Nanobody variants against Bacteroidaceae 5-formyltetrahydrofolate cyclo-ligase

The target is 5-formyltetrahydrofolate cyclo-ligase from Bacteroidaceae: MSQNNETKIDSYITALMTVYSPATNESDATHWFSTEDVYEAIKKIDPGTSVSLEDVYNSLLMGGFRFQPRPGTLGCEFRWMFKQK

The starting nanobody, numbered sequentially along its chain, is: EVQLLESGGGEVQPGGSLRLSCAASGFTFSSYLMSWYRQAPGKQREWVSYITPKGHTNYAESVKGRFTISRDNAKNTLYLQMSSLRAEDTAVYYCAKIKELDRLYSGRDTKLVWGQGTLVTVKP

Here is the predicted structure of the unmutated complex.
């Protein structure tokens, strides 16, 4: 029996949340990260992980983060809104 | 080919309501994140709202609490219920679809497929 990737990714998201919290609106956002940016950060910590981009997306969503286009980019660059603590 | 046809625009008084519709064809509608955008005269097009295949919604701050996005997958139709309309909501409203789903996650400039737009005018 294997632990599912959701359990392991929750620990990475928890660690992320020691530095960042979900921004609730654009004016609160200090950082705009793509799903791939977060995934690459996880891969640097755990290069052998089988976590997928979809796993990252779902965990950030469940963690209360908001995903939306960056302002001033013609609405075509989708990013997560992070607030640095 | 992919087609998006918006309707439901018109003139309305401040505080009024309108419901916009977007008839979609040429793709598996239920599998895609769908969006509304708008462009006011002399301004850049701006994002308004999206709804995911699973029904999760998000809204631009300027419309949160006043607009409600929804979808009817059986009818291949996207909706935007607008209420408490204000003069600054005057714009052409566009239905949009991500051209390639994988680009949603990459953070690169995501190509969108746009409808023709429907004009909403909120009288001063």
């Amino acid at each position: 029996m294997s632990q599912n990737n959701e359990t392991k990714i929750d620990s990475y998201i928890t660690a992320l949340m020691t530095v960042y919290s979900p921004a609730t609106n654009e004016s609160d956002a200090t950082h705009w990260f793509s799903t791939e940016d977060v995934y690459e950060a996880i891969k640097k910590i755990d290069p052998g992980t089988s976590v997928s981009l979809e796993d990252v997306y779902n965990s950030l969503l469940m963690g209360g983060f908001r995903f939306q286009p960056r302002p001033g980019t013609l609405g075509c660059e989708f990013r997560w809104m992070f607030k640095q603590k | 080919e992919v087609q998006l046809l918006e309707s439901g625009g018109g003139e309305v008084q401040p505080g009024g309501s309108l419901r916009l519709s977007c008839a979609a064809s040429g793709f598996t509608f239920s599998s895609y994140l769908m969006s509304w955008y708008r462009q006011a005269p002399g301004k850049q097009r701006e994002w308004v709202s999206y709804i995911t295949p699973k029904g999760h919604t998000n809204y631009a701050e300027s419309v949160k609490g006043r607009f409600t996005i929804s979808r009817d997958n059986a009818k291949n139709t996207l909706y935007l219920q607008m209420s408490s309309l204000r003069a600054e909501d005057t714009a052409v409203y566009y239905c949009a679809k991500i051209k390639e789903l994988d680009r949603l996650y990459s953070g690169r400039d995501t190509k969108l497929v746009w409808g023709q737009g429907t004009l909403v005018t909120v009288k001063p």

All structures and binding outcomes here are computed predictions, and none has been measured.

Trial 1 makes the binder substitutions Y50→N, L104→D and Y105→F. Y50 in CDR2 and L104 in CDR3 rest against target F67 and F78, while Y105 lies against target T35, L53 and Y57. The binder carrying them is predicted to bind far worse than the incumbent, the best design so far. It cannot be placed reliably on the target. Small polar residues probably cover the phenylalanines poorly, though no substitution is tested alone.

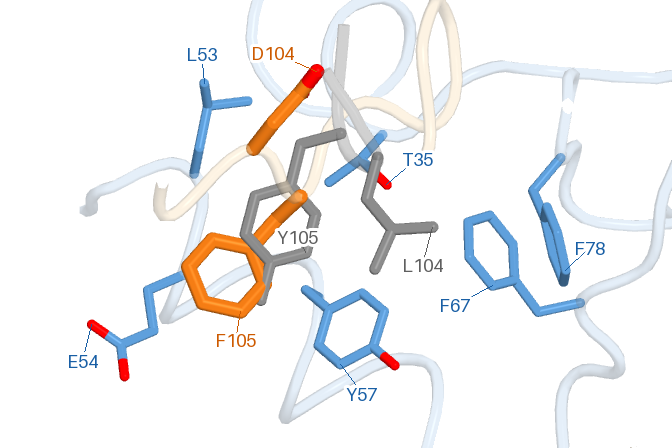
Y105→F and L104→D with target T35, L53, Y57, F67 and F78, showing old side chains in gray, new ones in orange and target residues in blue. These views use one predicted model apiece and draw its polar contacts as dashes; only those that persist from model to model count as bonds in the text.

Trial 2 makes L104→H, G107→A and R108→K in CDR3. L104 covers the target phenylalanines, the G107 backbone hydrogen-bonds to target R79, and R108 grazes target C76 and E77. The binder bearing them underperforms the incumbent in the prediction. Its placement is uncertain, but a more polar residue at 104 or a less flexible backbone at 107 could be responsible.

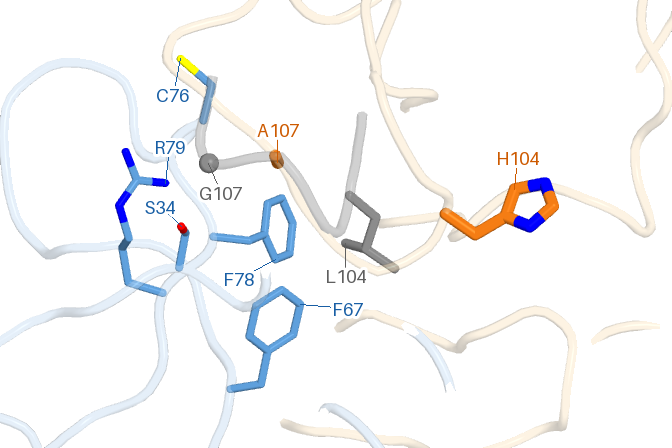
G107→A and L104→H with target F67, F78 and R79.

Trial 3 makes I98→L, Y105→R and G107→L in CDR3. I98 has no stable contact, Y105 lies against target T35, L53 and Y57, and G107 bonds to target R79. Introduced into the incumbent, these produce a large loss in predicted binding. No dependable complex emerges. Arginine may be a poor substitute for a ring on this partly hydrophobic patch.

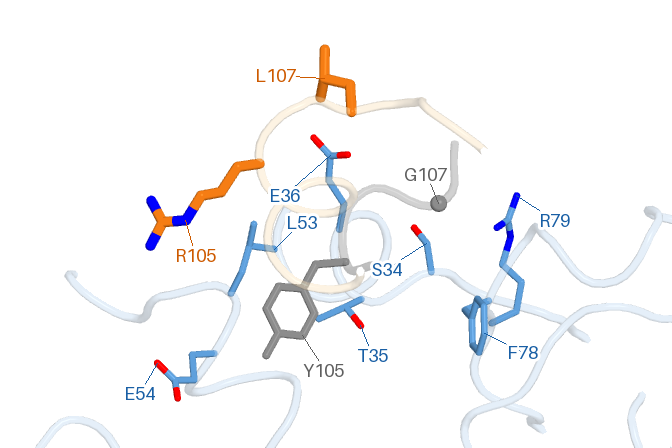
Y105→R and G107→L, laid onto the earlier design's pose, with target T35, E36, L53, F78 and R79.

Trial 4 pairs Y105→W with R108→M. Besides its ring contacts, Y105 shares a backbone hydrogen bond with target E36, whereas R108 hardly reaches the target. The binder carrying the pair is expected to bind far worse than the incumbent. Its pose is unresolved, so crowding by the larger tryptophan is only a guess.

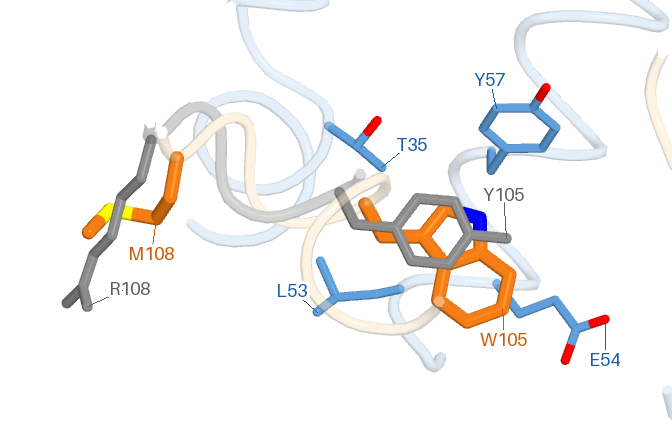
Y105→W and R108→M with target T35, L53, E54 and Y57.

Trial 5 makes T52→D and Y59→H in CDR2, where T52 brushes target Y57 and Y59 brushes target Q68. The binder bearing both is predicted to outperform the incumbent and replaces it. D52 hydrogen-bonds to target Y57, and H59 makes no lasting contact. A carboxylate is a good acceptor for a tyrosine hydroxyl, which may explain the gain, although the two substitutions are not separated.

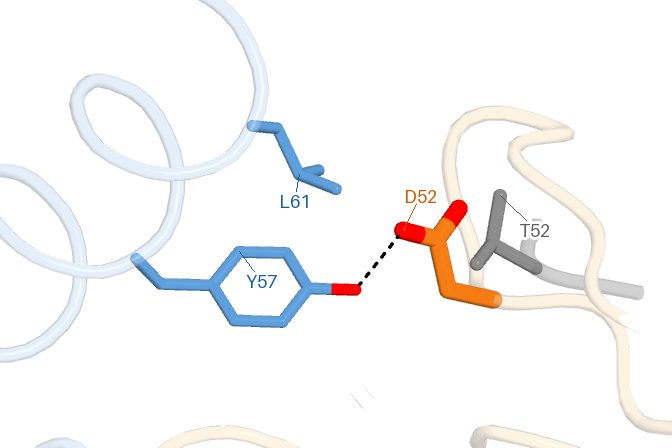
T52→D with target Y57 and L61.

Trial 6 makes D102→W and G107→Y in CDR3. D102 has no stable contact, and G107 bonds to target R79. Introduced into the incumbent, they lower predicted binding. W102 finds no partner, Y107 only skims target C76 through R79, and binder N58 loses its hydrogen bond to target R66. The loop may fit less closely with a side chain at 107.

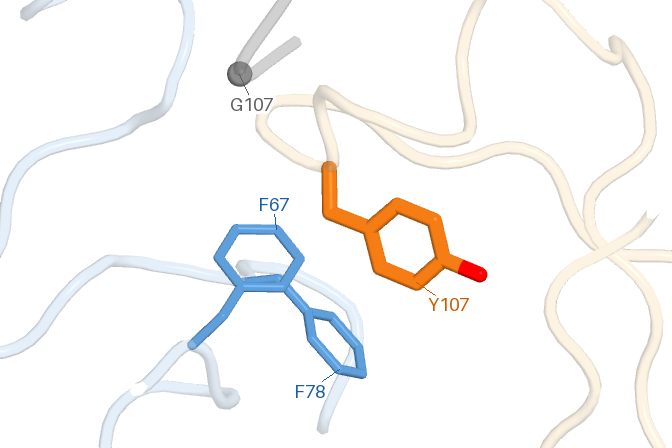
G107→Y with target F67 and F78, the old binder laid onto the new pose.

Trial 7 makes L104→Q, D109→L and L112→K in CDR3. L104 contacts target F67 and F78, D109 sits near the like-charged target E77, and L112 rests on target C76. The binder carrying them outperforms the incumbent in modelled binding, and all three carry forward. None of the new residues makes a firm contact, and binder T110 loses a backbone bond to target C76. However, binder W47 now meets target F78, D52 settles against target Y57, and R108 hydrogen-bonds to target S34. Relief of charge repulsion plausibly contributes.

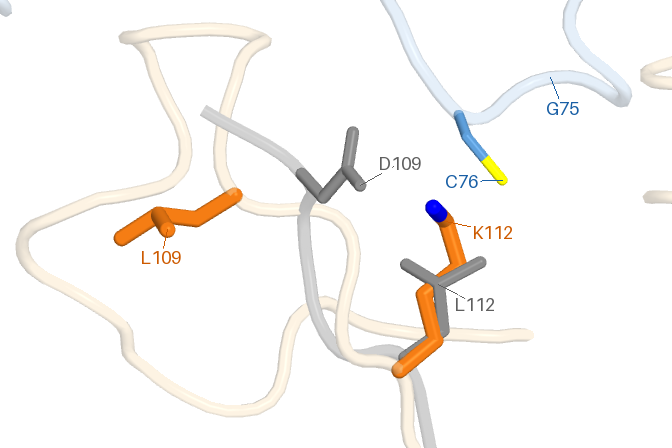
D109→L and L112→K with target G75 and C76, the old binder laid onto the new pose.

Trial 8 makes I98→L, Q104→L and L109→D, replacing residues that have no stable target contact. The binder bearing them is predicted to underperform the incumbent. Neither leucine engages the target, and D109 only grazes target C76. The restored negative charge may be unwelcome, but the contacts do not explain the loss.

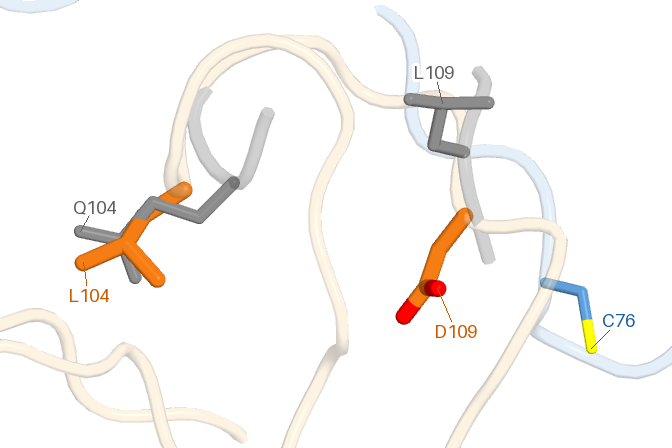
L109→D and Q104→L with target C76.

Trial 9 pairs Q104→L with K112→F. Q104 has no regular partner, and K112 skims target G75 and C76. Introduced into the incumbent, the pair leaves predicted binding about the same and is not kept. L104 covers target F67 and F78, F112 also meets target F78, and Y105 pairs with the backbone of target T35 and E36. Binder W47 and G107 lose their contacts with target F78, so gains and losses may cancel.

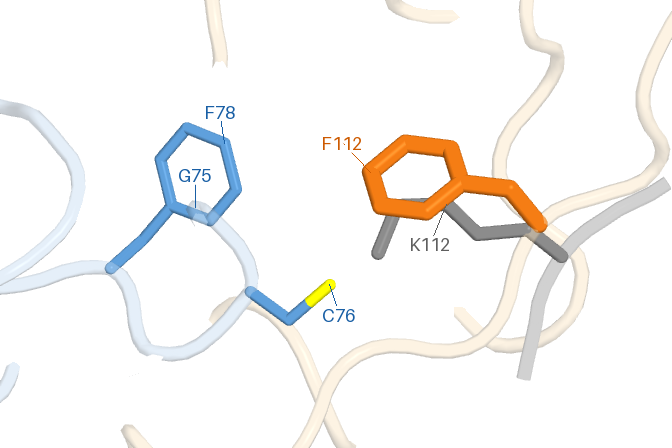
K112→F with target G75, C76 and F78.

Trial 10 makes just I98→L and Q104→L, at positions without stable contacts. The binder carrying them falls far below the incumbent in predicted binding. L98 reaches target F78 and L104 reaches target F67, while binder W47 and G107 again release target F78. The leucines apparently do not make up for what is displaced. This also cautions against blaming D109 for trial 8.

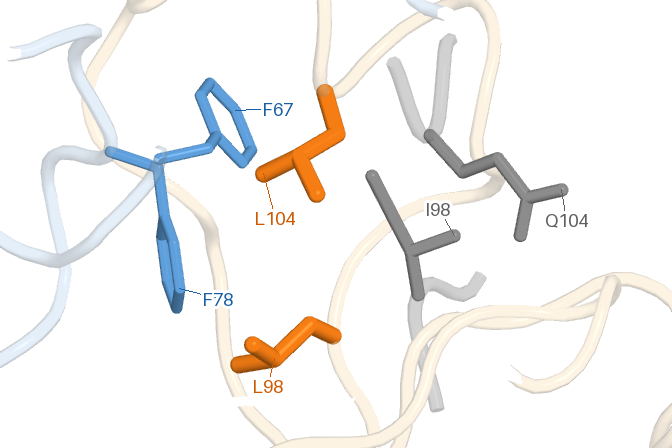
Q104→L and I98→L with target F67 and F78.

Trial 11 makes T57→Y in CDR2 with Y105→H and T110→M in CDR3. The T57 backbone bonds to target R66, Y105 contacts target T35, E54 and Y57, and T110 rests on target C76. The binder bearing them is computed to perform far worse than the incumbent. None of the replacements holds a contact, and binder R108 loses salt bridges to target E36 and D37 while gaining one to target E77. This suggests that CDR3 rearranges unfavorably.

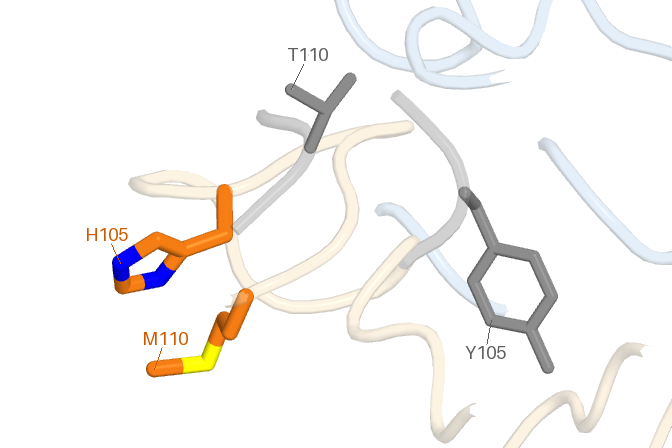
Y105→H and T110→M, the old binder laid onto the new pose, with no target residue near enough to draw.

Trial 12 makes D52→T, N58→G and L109→D. D52 bonds to target Y57, and L109 has no stable contact. N58, in CDR2, hydrogen-bonds to target R66, Q68 and the F67 backbone. Introduced into the incumbent, these produce a large predicted loss. The binder shifts, G58 holds nothing, and T52 and D109 make only glancing contact. Losing the CDR2 hydrogen bonds is a likely cause, since glycine has no side chain to replace the amide.

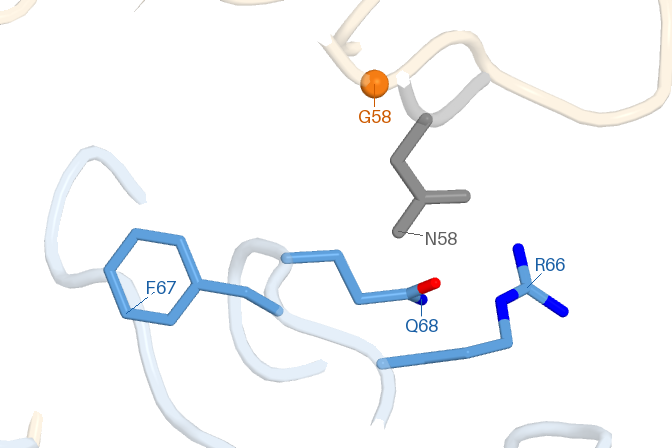
N58→G with target R66, F67 and Q68.

Trial 13 makes N58→Y, S106→A and R108→Y. N58 bonds to target R66 through Q68, S106 leans on target E36, and R108 forms salt bridges with target E36 and D37. The binder carrying them is predicted to bind much less well than the incumbent. The pose moves, Y58 merely brushes target L61 and R66, and A106 and Y108 are disengaged. Tyrosine probably reproduces neither the compact amide's bonds nor the arginine's charge pairing.

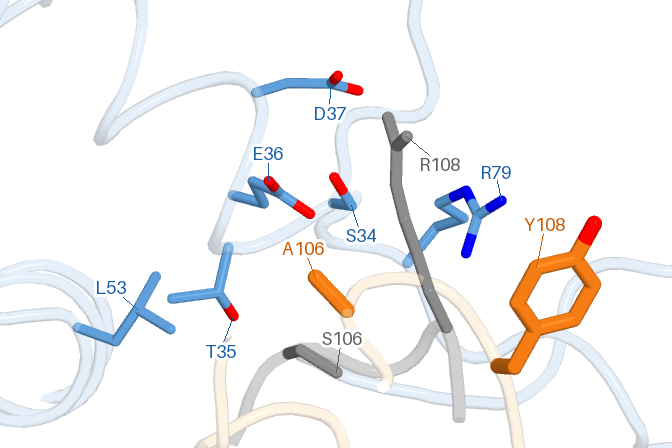
R108→Y and S106→A with target S34, E36, D37 and R79.

Trial 14 pairs Q104→P with K112→L. Q104 lacks a stable partner, and K112 grazes target G75 and C76. The binder bearing both greatly underperforms the incumbent in the prediction. P104 skims target L53 and L112 skims target C76. Binder L109 gains contacts, but T57 loses its bond to target R66 and R108 its links to target S34 and E36. Proline's restricted backbone may distort the loop.

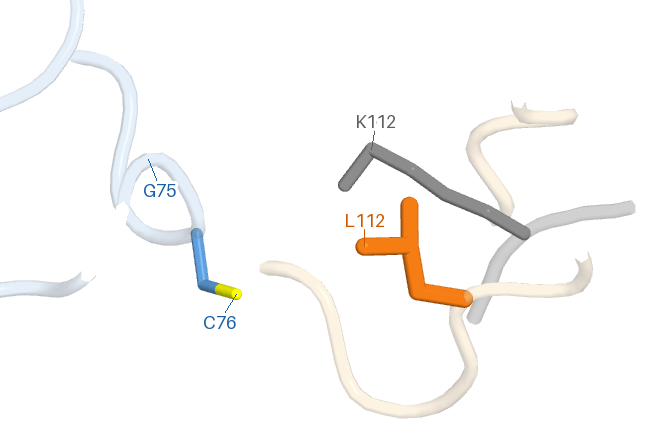
K112→L with target G75 and C76.

Trial 15 makes D52→T, T57→I and T110→Y. The old residues contact target Y57, R66 and C76, respectively. Introduced into the incumbent, the substitutions sharply reduce predicted binding. There is no trustworthy pose to explain this, though disturbing CDR2 and CDR3 together may remove too much support.

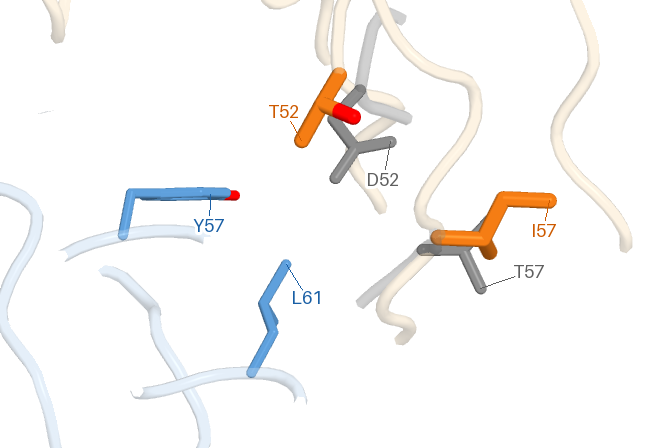
D52→T and T57→I with target Y57 and L61.

Trial 16 makes D52→I and G107→I. D52 bonds to target Y57, and G107 shares a backbone hydrogen bond with target F78. The binder carrying them underperforms the incumbent in modelled binding. I107 lies against target F67 and F78, but I52 makes only slight contact, and binder R108 loses its salt bridges to target E36 and D37. The added hydrophobic contact seems not to repay the lost polar interactions.

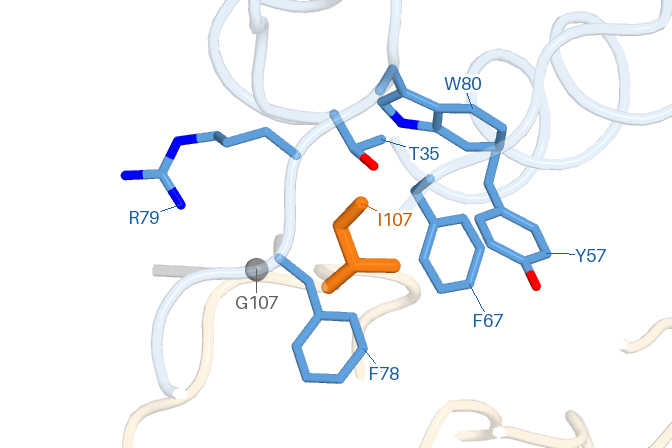
G107→I with target Y57, F67, F78 and R79.

Trial 17 pairs D52→S with T57→I, replacing the residues bonded to target Y57 and R66. The binder bearing them is expected to do far worse than the incumbent. S52 scarcely reaches target Y57, I57 holds no contact, and binder N58 loses its bond to target Q68. Serine may be too short to stand in for aspartate, and isoleucine may unsettle the neighboring N58.

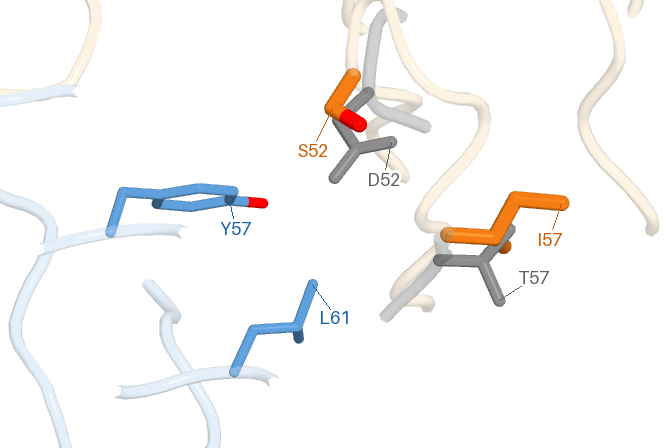
D52→S and T57→I with target Y57 and L61.

Trial 18 combines I98→L, Q104→L and K112→F. I98 and Q104 have no stable contacts, and K112 brushes target G75 and C76. Introduced into the incumbent, they produce a gain in predicted binding and are kept. L104 covers target F67 and F78, and F112 meets target F78, which binder W47 and G107 release. Y105 pairs with the backbone of target T35, and framework E61 bonds to that of target E26. Comparison with trial 10 isolates K112→F as a large benefit in this background, plausibly through aromatic packing. Comparison with trial 9 shows that I98→L also helps here, although L98 has no stable target contact to explain why.

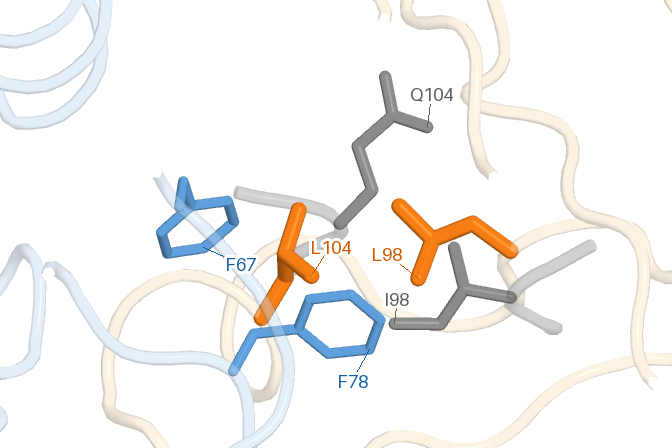
Q104→L and I98→L with target F67 and F78, the old binder laid onto the new pose.

Trial 19 makes K54→N in CDR2 and L109→I in CDR3. K54 grazes target N58, and L109 now rests on target C76. The binder carrying both is predicted to bind less well than the incumbent. N54 still grazes target N58, while I109 touches target C76 and F78 and adds a backbone bond to the former. These contacts do not account for the loss.

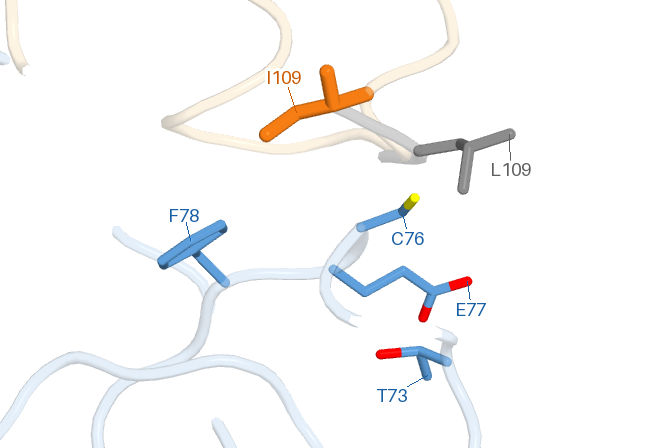
L109→I with target T73, C76, E77 and F78.

The best design overall comes from trial 18 and is predicted to bind far better than the start. It carries T52→D, Y59→H, I98→L, D109→L and L112→F: EVQLLESGGGEVQPGGSLRLSCAASGFTFSSYLMSWYRQAPGKQREWVSYIDPKGHTNHAESVKGRFTISRDNAKNTLYLQMSSLRAEDTAVYYCAKLKELDRLYSGRLTKFVWGQGTLVTVKP

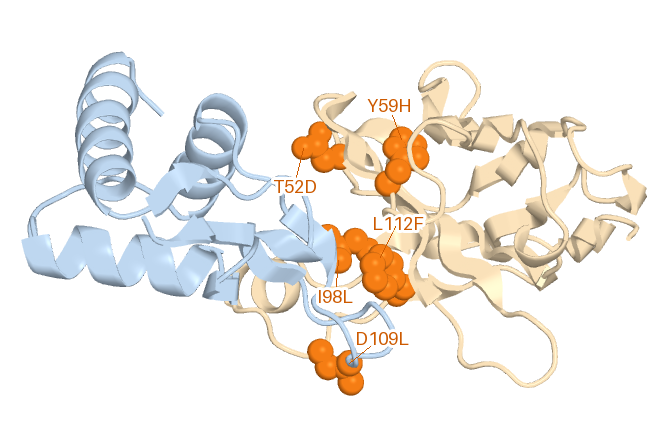
The final complex, with the target in pale blue, the binder in pale orange and side chains that differ from the start as orange spheres.

The predictions favor a binder that covers target F67 and F78 with aromatic and aliphatic side chains, here Y50, L104 and F112. The CDR3 choices depend on one another, with L98 and L104 favored together when F112 accompanies them. In CDR2, the predictions favor compact hydrogen-bonding residues: D52 for target Y57, T57 with its backbone bond to target R66, and N58 for target F67 and Q68. They also favor tyrosine at binder 105 against target T35, L53 and Y57, glycine at 107, and uncharged L109 and T110 beside target C76. Framework Y37, Q44 and W47 add contacts but are never varied.

The changes to avoid, mostly inferred from grouped substitutions, are replacing binder Y105 or R108, adding a side chain at 107, putting proline at 104, placing an acid near target E77, and trading CDR2 hydrogen bonds for bulk.